Student: The target is a putative Crp/Fnr family transcriptional regulator from Alphaproteobacteria, possibly just one domain of it: MSEPVIDIGVLERVGAAAAQFAPGERIFVQDDGGDCMYVVRSGRVSIKAGGMVLENIEANGVFGEMSLIDGSPRSATAVAEEPTEVLPIDRAAFHELVRHDPEFALRLMRLLAGRIRRTNESL

The starting antibody Fv, numbered sequentially along each chain, is: VH: QVQLQESGPGLVKPSQTLSLTCTVSGYVRTPFGLSNWIRQHPGKGLEWIGYIFLSVFPDYNPSLKSRVTISRDTSKNQFSLKLSSVTAADTAVYYCARRHGSDSYWGQGTLVTVSS VL: DVVMTQSPLSLPVTLGQPASISCRSSQSLDQEFFGNYLEWFQQRPGQSPRLLIYGASNRASGVPDRFSGSGSGTDFTLKISRVEAEDVGVYYCYQSGQDPRTFGQGTKLEIK

Co-folded model of the target and the binder:
């Protein structure tokens, strides 16, 4: 089992409010602008495009990273599938995470590589 | 509304440890902010002392690194500064500040005098 | 350490006239994915510093539009289009791209 991209225990110690979403709520919509990624603190998020669920993201998982990395519009819609809490990681936070915890960057790269392989296999 | 307030002794004797606490009231929008300490010597400019990120990643000015510890207590919404082995050269106004993106919150500052 | 050099260090200005403060860094503050790690702070007499500009050119919330920032790389400028009495104070540039984080020496703005 791969390590989570970021340790939820660390996030809980810092005491900031998570954004909460009810089942069925959209966290962001395909083609919208976006400048942050998210960590699932609890619950589950589905990533949808083209009428298909591309991925399900559970606690400790991350999503929304492509818009942060390259500035592109959201490539998919993110929907809470159950009561869900997420923490946003904006560009400034991403920079500090990479600077202080290089393993965060490596874990994110491994996650993205896995997503690319799954997408290629479904083509 | 977010407010920061420094607290601690205003007078510290040479060779002792300067200890300050910053209390954050109100609710910050993100856990990913930097909780900074900055000082200003009398009649001088601003000097960055250090910060703590996510309660576990401190970083310090190399000129002070051997004497400084910054820590965070999330249960009390506080972060602290300890500066050991102080001399008169450490006399300054000490500010706590929280920074993230467009957000900037500063305490009002507290004068710490190092004198016998 | 990244050295931040401001000029002028003293800036007497007539009310209503423009003011310009230069800041030069000893190393580039431009990072490809993150932009320019340059900020401007204002410190009015007897007060804590206040963020004016972040990312070299973005005005912080509540800052009047007569303040603007520009520049990239190693050369940055803060401009005040029309100086008002409340603008008296010391202005600092600050870099957050490398540790230690460093301030310029400060520019004292005064009304003639």
């Amino acid at each position: 089992m791969s390590e989570p991209v970021i340790d939820i225990g660390v996030l809980e110690r810092v005491g900031a409010a998570a954004a909460q979403f009810a089942p069925g709520e959209r966290i962001f919509v395909q083609d919208d602008g976006g400048d942050c990624m998210y960590v699932v603190r609890s619950g589950r998020v589905s990533i949808k495009a083209g009428g298909m669920v591309l991925e399900n993201i559970e606690a400790n998982g991350v999503f929304g990273e492509m818009s942060l990395i390259d500035g592109s519009p959201r490539s998919a819609t993110a929907v809470a599938e159950e009561p869900t809490e997420v923490l946003p990681i904006d560009r400034a936070a991403f920079h500090e995470l990479v600077r202080h915890d290089p393993e965060f960057a490596l874990r994110l790269m491994r996650l993205l590589a896995g997503r690319i392989r799954r997408t290629n296999e479904s083509l | 509304q977010v407010q920061l307030q420094e607290s601690g002794p205003g007078l510290v004797k040479p060779s002792q440890t300067l200890s300050l606490t910053c209390t954050v009231s109100g609710y910050v929008r993100t856990p990913f902010g930097l909780s900074n300490w900055i000082r200003q010597h009398p009649g001088k400019g601003l000097e960055w002392i250090g910060y703590i990120f996510l309660s576990v990643f401190p970083d310090y000015n190399p000129s002070l690194k051997s004497r400084v510890t910054i820590s965070r207590d999330t249960s009390k919404n506080q972060f602290s500064l300890k500066l050991s082995s102080v001399t008169a050269a450490d006399t300054a106004v000490y500010y706590c500040a929280r920074r993230h993106g467009s957000d900037s919150y500063w305490g009002q500052g507290t004068l710490v005098t190092v004198s016998s | 350490d990244v050295v931040m050099t401001q000029s002028p260090l003293s800036l007497p200005v007539t009310l209503g006239q423009p003011a310009s403060i230069s800041c030069r860094s000893s190393q580039s503050l431009d990072q490809e994915f993150f932009g320019n790690y340059l900020e401007w702070f204002q410190q009015r007499p007897g007060q804590s510093p206040r963020l004016l500009i972040y990312g070299a050119s973005n005005r912080a919330s509540g800052v009047p539009d007569r303040f603007s920032g520009s520049g990239s790389g190693t050369d940055f400028t803060l401009k005040i289009s029309r100086v008002e009495a409340e603008d008296v104070g010391v202005y600092y540039c600050y870099q957050s791209g490398q540790d230690p984080r460093t301030f310029g020496q400060g520019t004292k703005l005064e009304i003639k």

Tutor: All structures and binding changes here are computed predictions, not laboratory measurements.

Student: What happens to binding in the heavy-chain L34P mutant?

Tutor: It likely goes down. L34, in CDR-H1, rests against target E96, and with proline the complex cannot be placed reliably. Proline may remove that packing or distort the backbone. The starting design remains the incumbent.

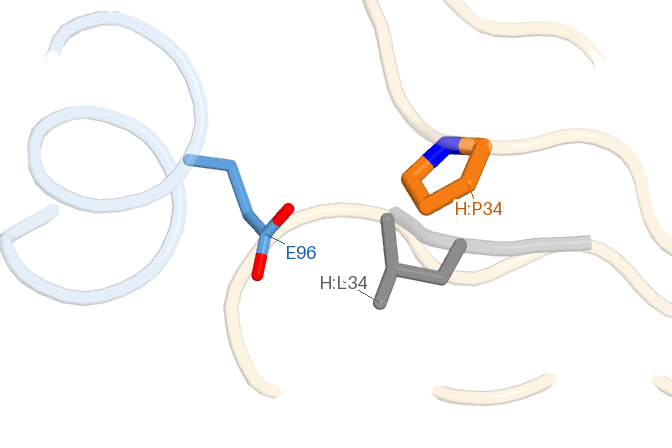
Heavy-chain L34P beside target E96, with the old side chain gray, the new one orange and target residues blue. Each close-up shows one of several predicted models, with close polar atoms joined by dashes; the text counts only contacts that most of the models share.

Student: Should heavy-chain F57D be considered a gain-of-binding mutant?

Tutor: No, it is predicted to lose a great deal. F57, in CDR-H2, lies against target H100 and D101, whereas the mutant has no dependable pose. Aspartate presumably suffers from giving up the ring and bringing negative charge near target D101.

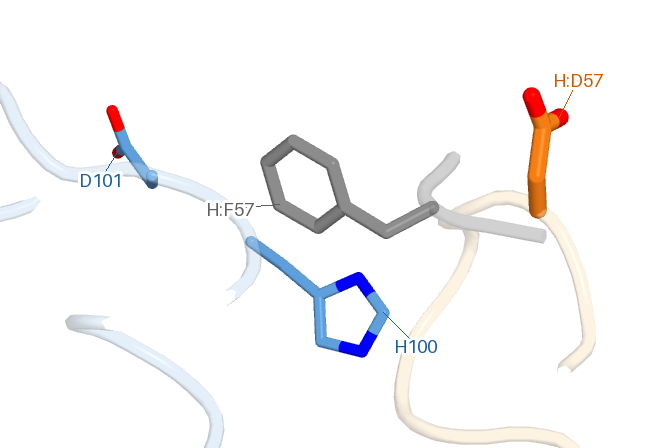
Heavy-chain F57D with target H100 and D101.

Student: Is heavy-chain S55V+F57Y harmful or helpful?

Tutor: Helpful, the model suggests, so it becomes the incumbent. Y57 keeps a ring against target H100, while V55, like the serine before it, only grazes the target. The pose shifts, and heavy-chain Y27 trades packing on target A17 for hydrogen bonds to the backbone of A18 and Q20. Neither mutation can take the credit alone.

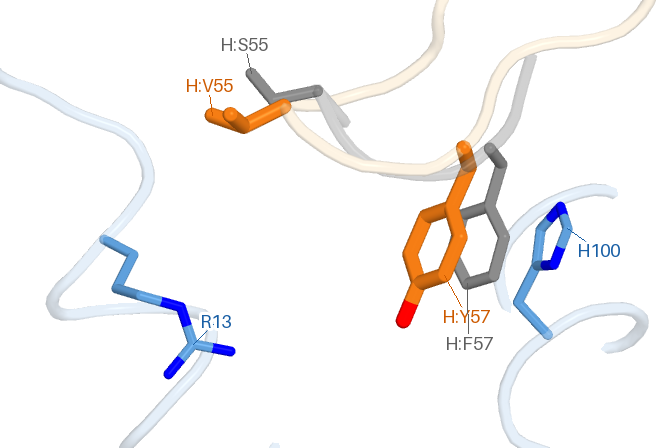
Heavy-chain S55V+F57Y with target R13 and H100, the old binder laid onto the new pose.

Student: What happens with heavy-chain Y57F plus light-chain Q31D+Y37F+G97L?

Tutor: Predicted binding falls sharply. F57 still meets target H100, light-chain positions 31 and 97 make no lasting contact before or after, and F37 loses the tyrosine's faint touch on target R91 and H95. Light-chain R101 also ends up near the like-charged target R99. These small changes don't readily explain so large a drop.

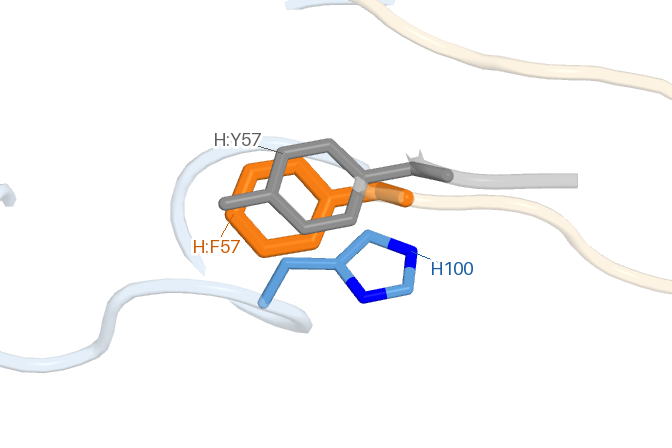
Heavy-chain Y57F with target H100.

Student: Does heavy-chain Y57L count as a gain of binding?

Tutor: No, a large loss is expected. The tyrosine packs on target H100, and leucine leaves the model unsure of the pose. Hydrophobicity alone seems insufficient, perhaps because a flat ring fits histidine better than a branched chain does.

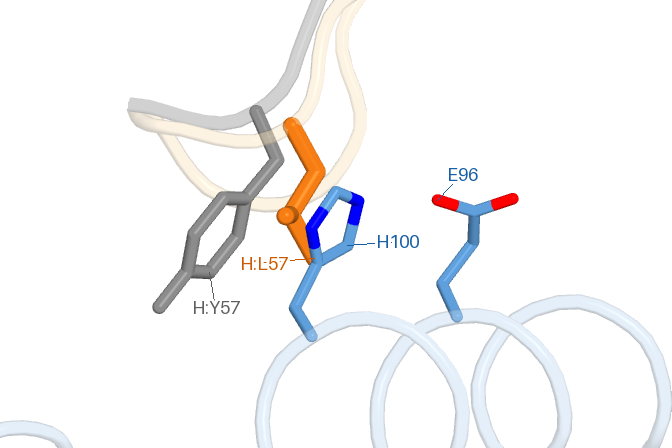
Heavy-chain Y57L laid onto the earlier design's pose, with target E96 and H100.

Student: Does heavy-chain F32L plus light-chain F34Y+G97W+D99N harm or help?

Tutor: It apparently helps predicted binding, and all four mutations enter the incumbent. In CDR-H1, F32 touches target L87, I89 and L97, while L32 settles against L11, I89 and A93. In the light chain, Y34 keeps target R91 and adds a hydrogen bond to the backbone of L68, which a phenylalanine side chain cannot make.

In CDR-L3, G97 has no steady contact, but W97 packs on target H95 and hydrogen-bonds to R99 through its backbone. N99 sits more closely against target R99 than the aspartate does. The pose moves again and heavy-chain Y27 loses its hydrogen bonds, so the gain belongs to the set as a whole.

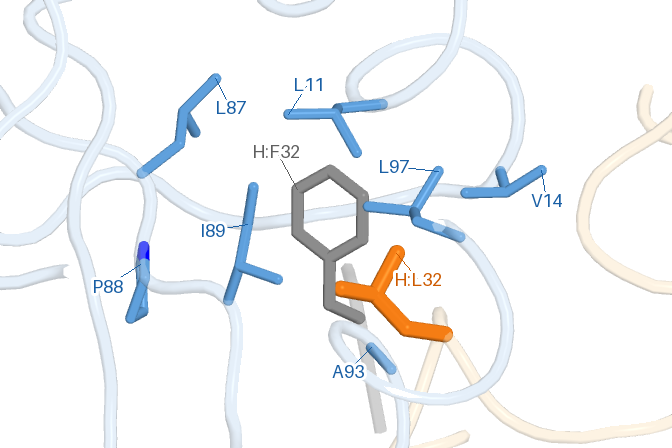
Heavy-chain F32L among target L11, V14, L87, P88, I89, A93 and L97.

Student: How does binding respond to heavy-chain Y57F plus light-chain W97L?

Tutor: It likely weakens. F57 still packs on target H100 and D101 but lacks the tyrosine's hydrogen bond to D101. L97 in the light chain keeps the backbone bond to target R99 but no longer covers H95. Either loss could matter.

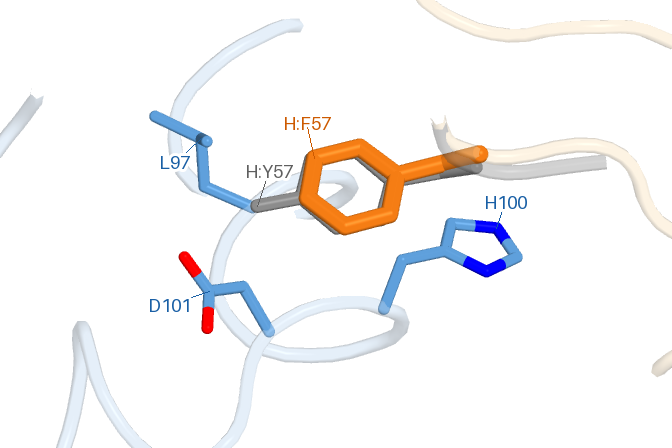
Heavy-chain Y57F with target L97, H100 and D101.

Student: Should heavy-chain Y57V plus light-chain F33L be considered a gain?

Tutor: No, the predicted loss is severe. V57 reaches target H100 but loses both packing and hydrogen bonding with D101. In CDR-L1, F33 spans target D70 and G71, while leucine touches only D70. Both smaller side chains cover less target, which plausibly explains the result.

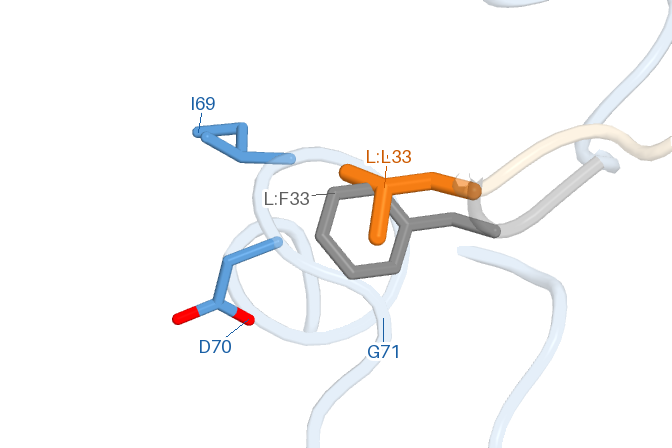
Light-chain F33L with target I69, D70 and G71.

Student: Is heavy-chain L32V harmful or helpful?

Tutor: Very harmful, by the prediction. Leucine packs into the hydrophobic patch of target L11, I89 and A93, while valine merely brushes V14, A16 and A93. Heavy-chain T74 also loses its packing on target R13. Valine is probably too short to fill the patch.

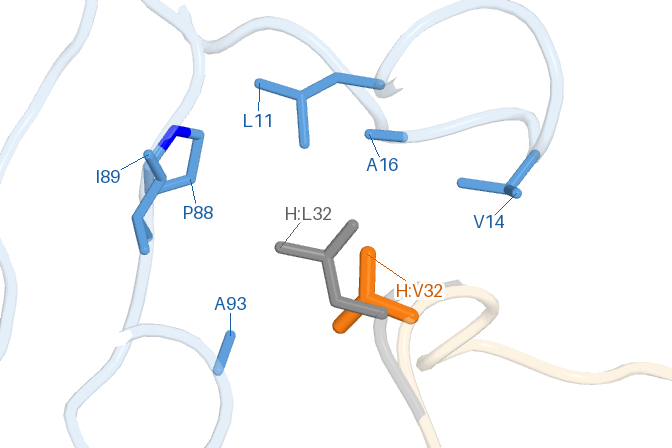
Heavy-chain L32V among target L11, V14, A16, P88, I89 and A93.

Student: What happens to binding with heavy-chain L32P plus light-chain S96D?

Tutor: It likely drops a long way. Proline only skims target L11, P88 and A93, and light-chain D96 loses the serine's slight contact with target R99. Heavy-chain H100 also lets go of target D90, and new packing on target V14 and A17 does not appear to compensate. An underfilled patch would fit the valine result, though the two mutations are not separated here.

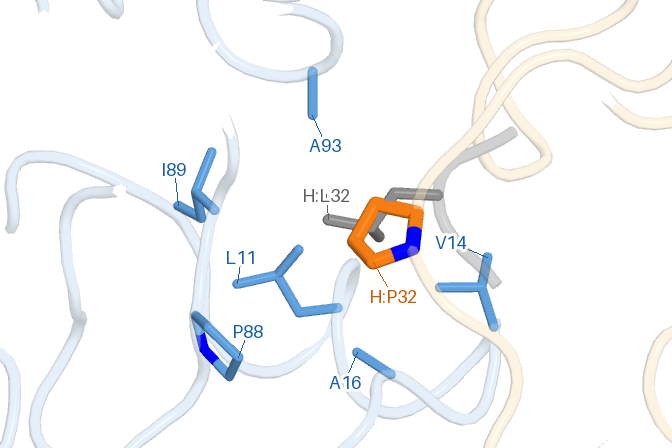
Heavy-chain L32P among target L11, V14, A16, P88, I89 and A93.

Student: Is heavy-chain V56E a gain-of-binding mutant?

Tutor: Yes, it is predicted to gain, and it becomes the incumbent. V56, in CDR-H2, has no steady contact. Glutamate packs against target V10 and forms a salt bridge with R13. Its length seems to let it use a helix surface that valine misses.

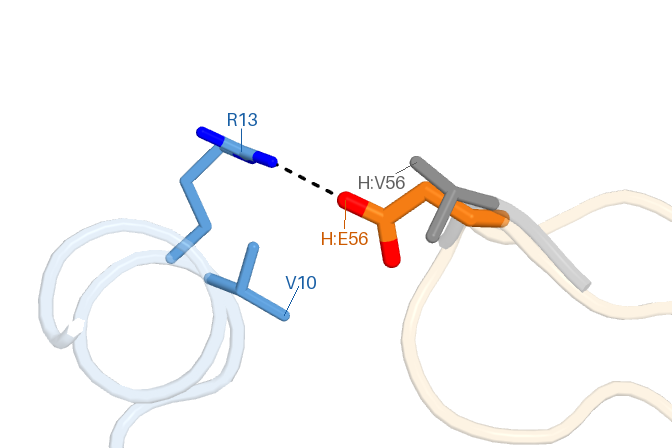
Heavy-chain V56E with target V10 and R13.

Student: Does heavy-chain P31I+E56D+G101A plus light-chain Y34H help or harm?

Tutor: It harms predicted binding badly. I31 gains packing on target V14, G15 and A16, and A101 just reaches target D90, where neither old residue has a steady contact. But the shorter D56 loses both target V10 and R13, despite keeping its charge. Light-chain H34 hydrogen-bonds to target R91 and the L68 backbone, yet gives up the tyrosine's bond to I69 and its packing on L68 and H95. Those losses may outweigh the additions, though no single mutation is isolated.

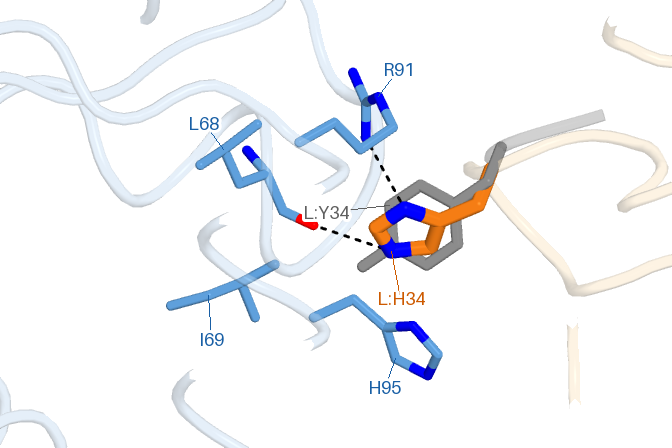
Light-chain Y34H with target L68, I69, R91 and H95.

Student: What does heavy-chain R29N plus light-chain F33H do to binding?

Tutor: It likely stays put, and the incumbent stands. Heavy-chain position 29 makes no stable contact either way. H33 preserves the packing on target D70 and G71 and adds a hydrogen bond to the D70 backbone. Another flat ring seems acceptable there, but the extra bond brings no evident benefit.

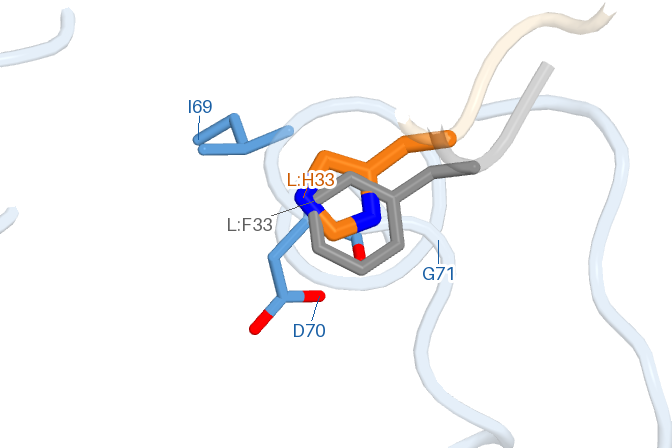
Light-chain F33H with target I69, D70 and G71.

Student: Should heavy-chain T30P be considered a gain?

Tutor: No, it is predicted to be neutral, so it is not kept. T30, in CDR-H1, has no regular contact, while P30 forms a backbone-to-backbone hydrogen bond with target A17. Heavy-chain R29 and L32 pick up target G15 and A16, respectively. The contacts don't explain why these additions bring no gain.

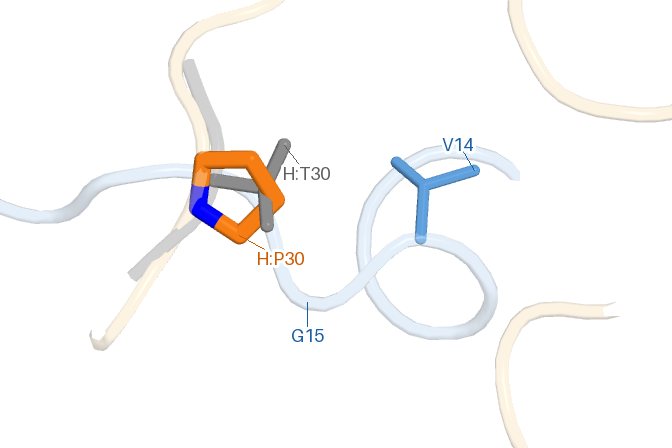
Heavy-chain T30P with target V14 and G15.

Student: Is heavy-chain R29K+E56H harmful or helpful?

Tutor: Neither, as far as the model can tell, and the incumbent is unchanged. K29 stays out of steady contact, like the arginine. H56 loses the salt bridge to target R13 but keeps the packing on V10. This suggests that reaching V10 may matter more than carrying a negative charge.

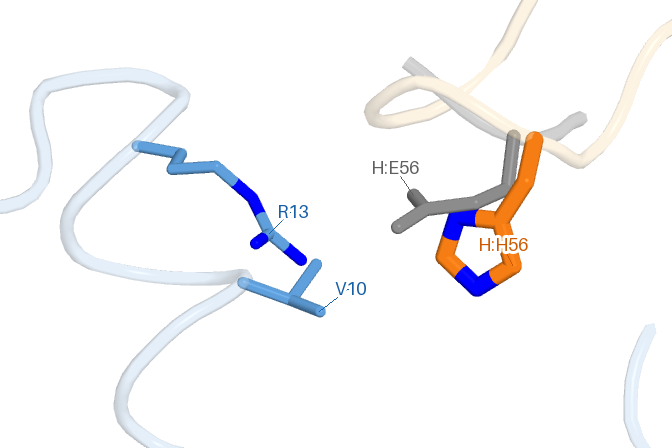
Heavy-chain E56H with target V10 and R13.

Student: What happens with heavy-chain T30I+Y51W+L54I plus light-chain Y34L?

Tutor: Binding is expected to fall steeply, and no trustworthy pose emerges. T30 has no steady contact to lose, but heavy-chain Y51 hydrogen-bonds to target E96 and H100, L54 packs on V10 and V14, and light-chain Y34 bonds to the backbone of L68 and I69. Removing both hydroxyls while reshaping the leucine could disturb several anchors, but the blame cannot be divided.

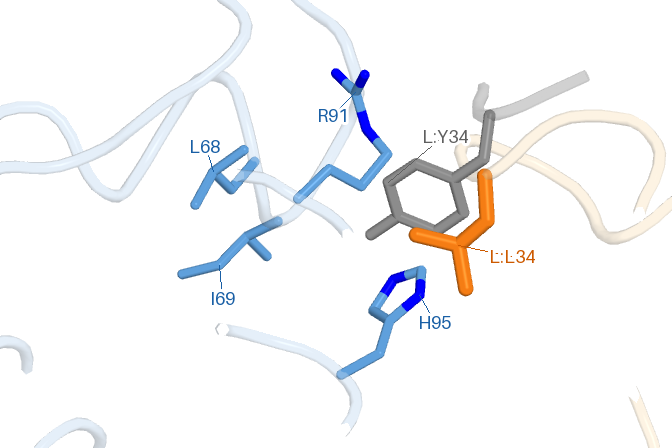
Light-chain Y34L laid onto the earlier design's pose, with target L68, I69, R91 and H95.

Student: Does heavy-chain L54Y gain binding?

Tutor: No, it is predicted to lose heavily. Leucine, in CDR-H2, fits against target V10 and V14, and with tyrosine the docking becomes uncertain. The larger ring with its polar tip may not fit that hydrophobic helix face.

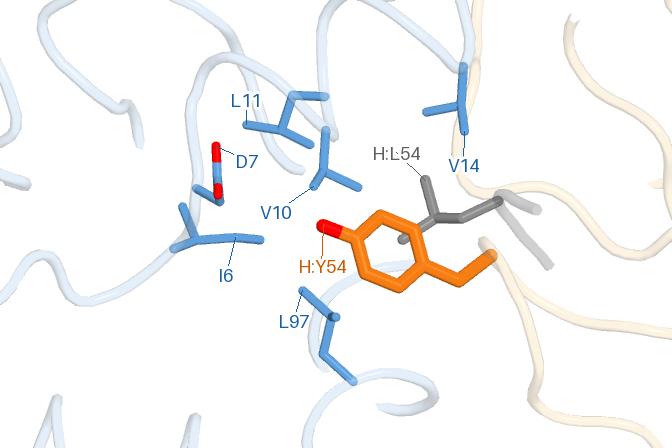
Heavy-chain L54Y among target I6, D7, V10, L11, V14 and L97.

Student: Which design comes out best overall?

Tutor: The one carrying heavy-chain F32L+S55V+V56E+F57Y and light-chain F34Y+G97W+D99N. It is predicted to bind far better than the start, with a confidently modelled interface: VH: QVQLQESGPGLVKPSQTLSLTCTVSGYVRTPLGLSNWIRQHPGKGLEWIGYIFLVEYPDYNPSLKSRVTISRDTSKNQFSLKLSSVTAADTAVYYCARRHGSDSYWGQGTLVTVSS VL: DVVMTQSPLSLPVTLGQPASISCRSSQSLDQEFYGNYLEWFQQRPGQSPRLLIYGASNRASGVPDRFSGSGSGTDFTLKISRVEAEDVGVYYCYQSWQNPRTFGQGTKLEIK

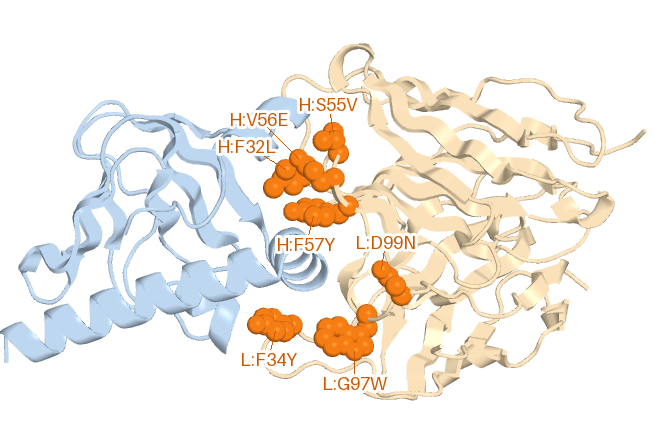
The whole final complex, with the target pale blue, the binder pale orange and side chains that differ from the start as orange spheres.

Student: What does this target want from a binder?

Tutor: The predictions favor well-fitted hydrophobic side chains surrounded by rings and polar contacts. In the heavy chain, that means L32 against target L11, I89 and A93, L54 against V10 and V14, and an aromatic at 57, preferably tyrosine, against H100 and D101. Position 56 does well with glutamate or histidine reaching target V10. Heavy-chain L34, Y51 and F53 gather around target E96, while framework R72 and T74 rest on V14.

In the light chain, the favored designs have a ring at 33 over target D70 and G71, Y34 bonding to the backbone of L68 and I69, and W97 beside R99, though these preferences come from combined mutations. Light-chain Y37 hydrogen-bonds to target H95, and R101 pairs with E96.

The predictions argue against short side chains at heavy-chain 32, proline at 34, tyrosine at 54 and non-aromatic residues at 57. Extra contacts around heavy-chain 29 to 31 bring no demonstrated gain, so preserving the established packing looks like the better bet.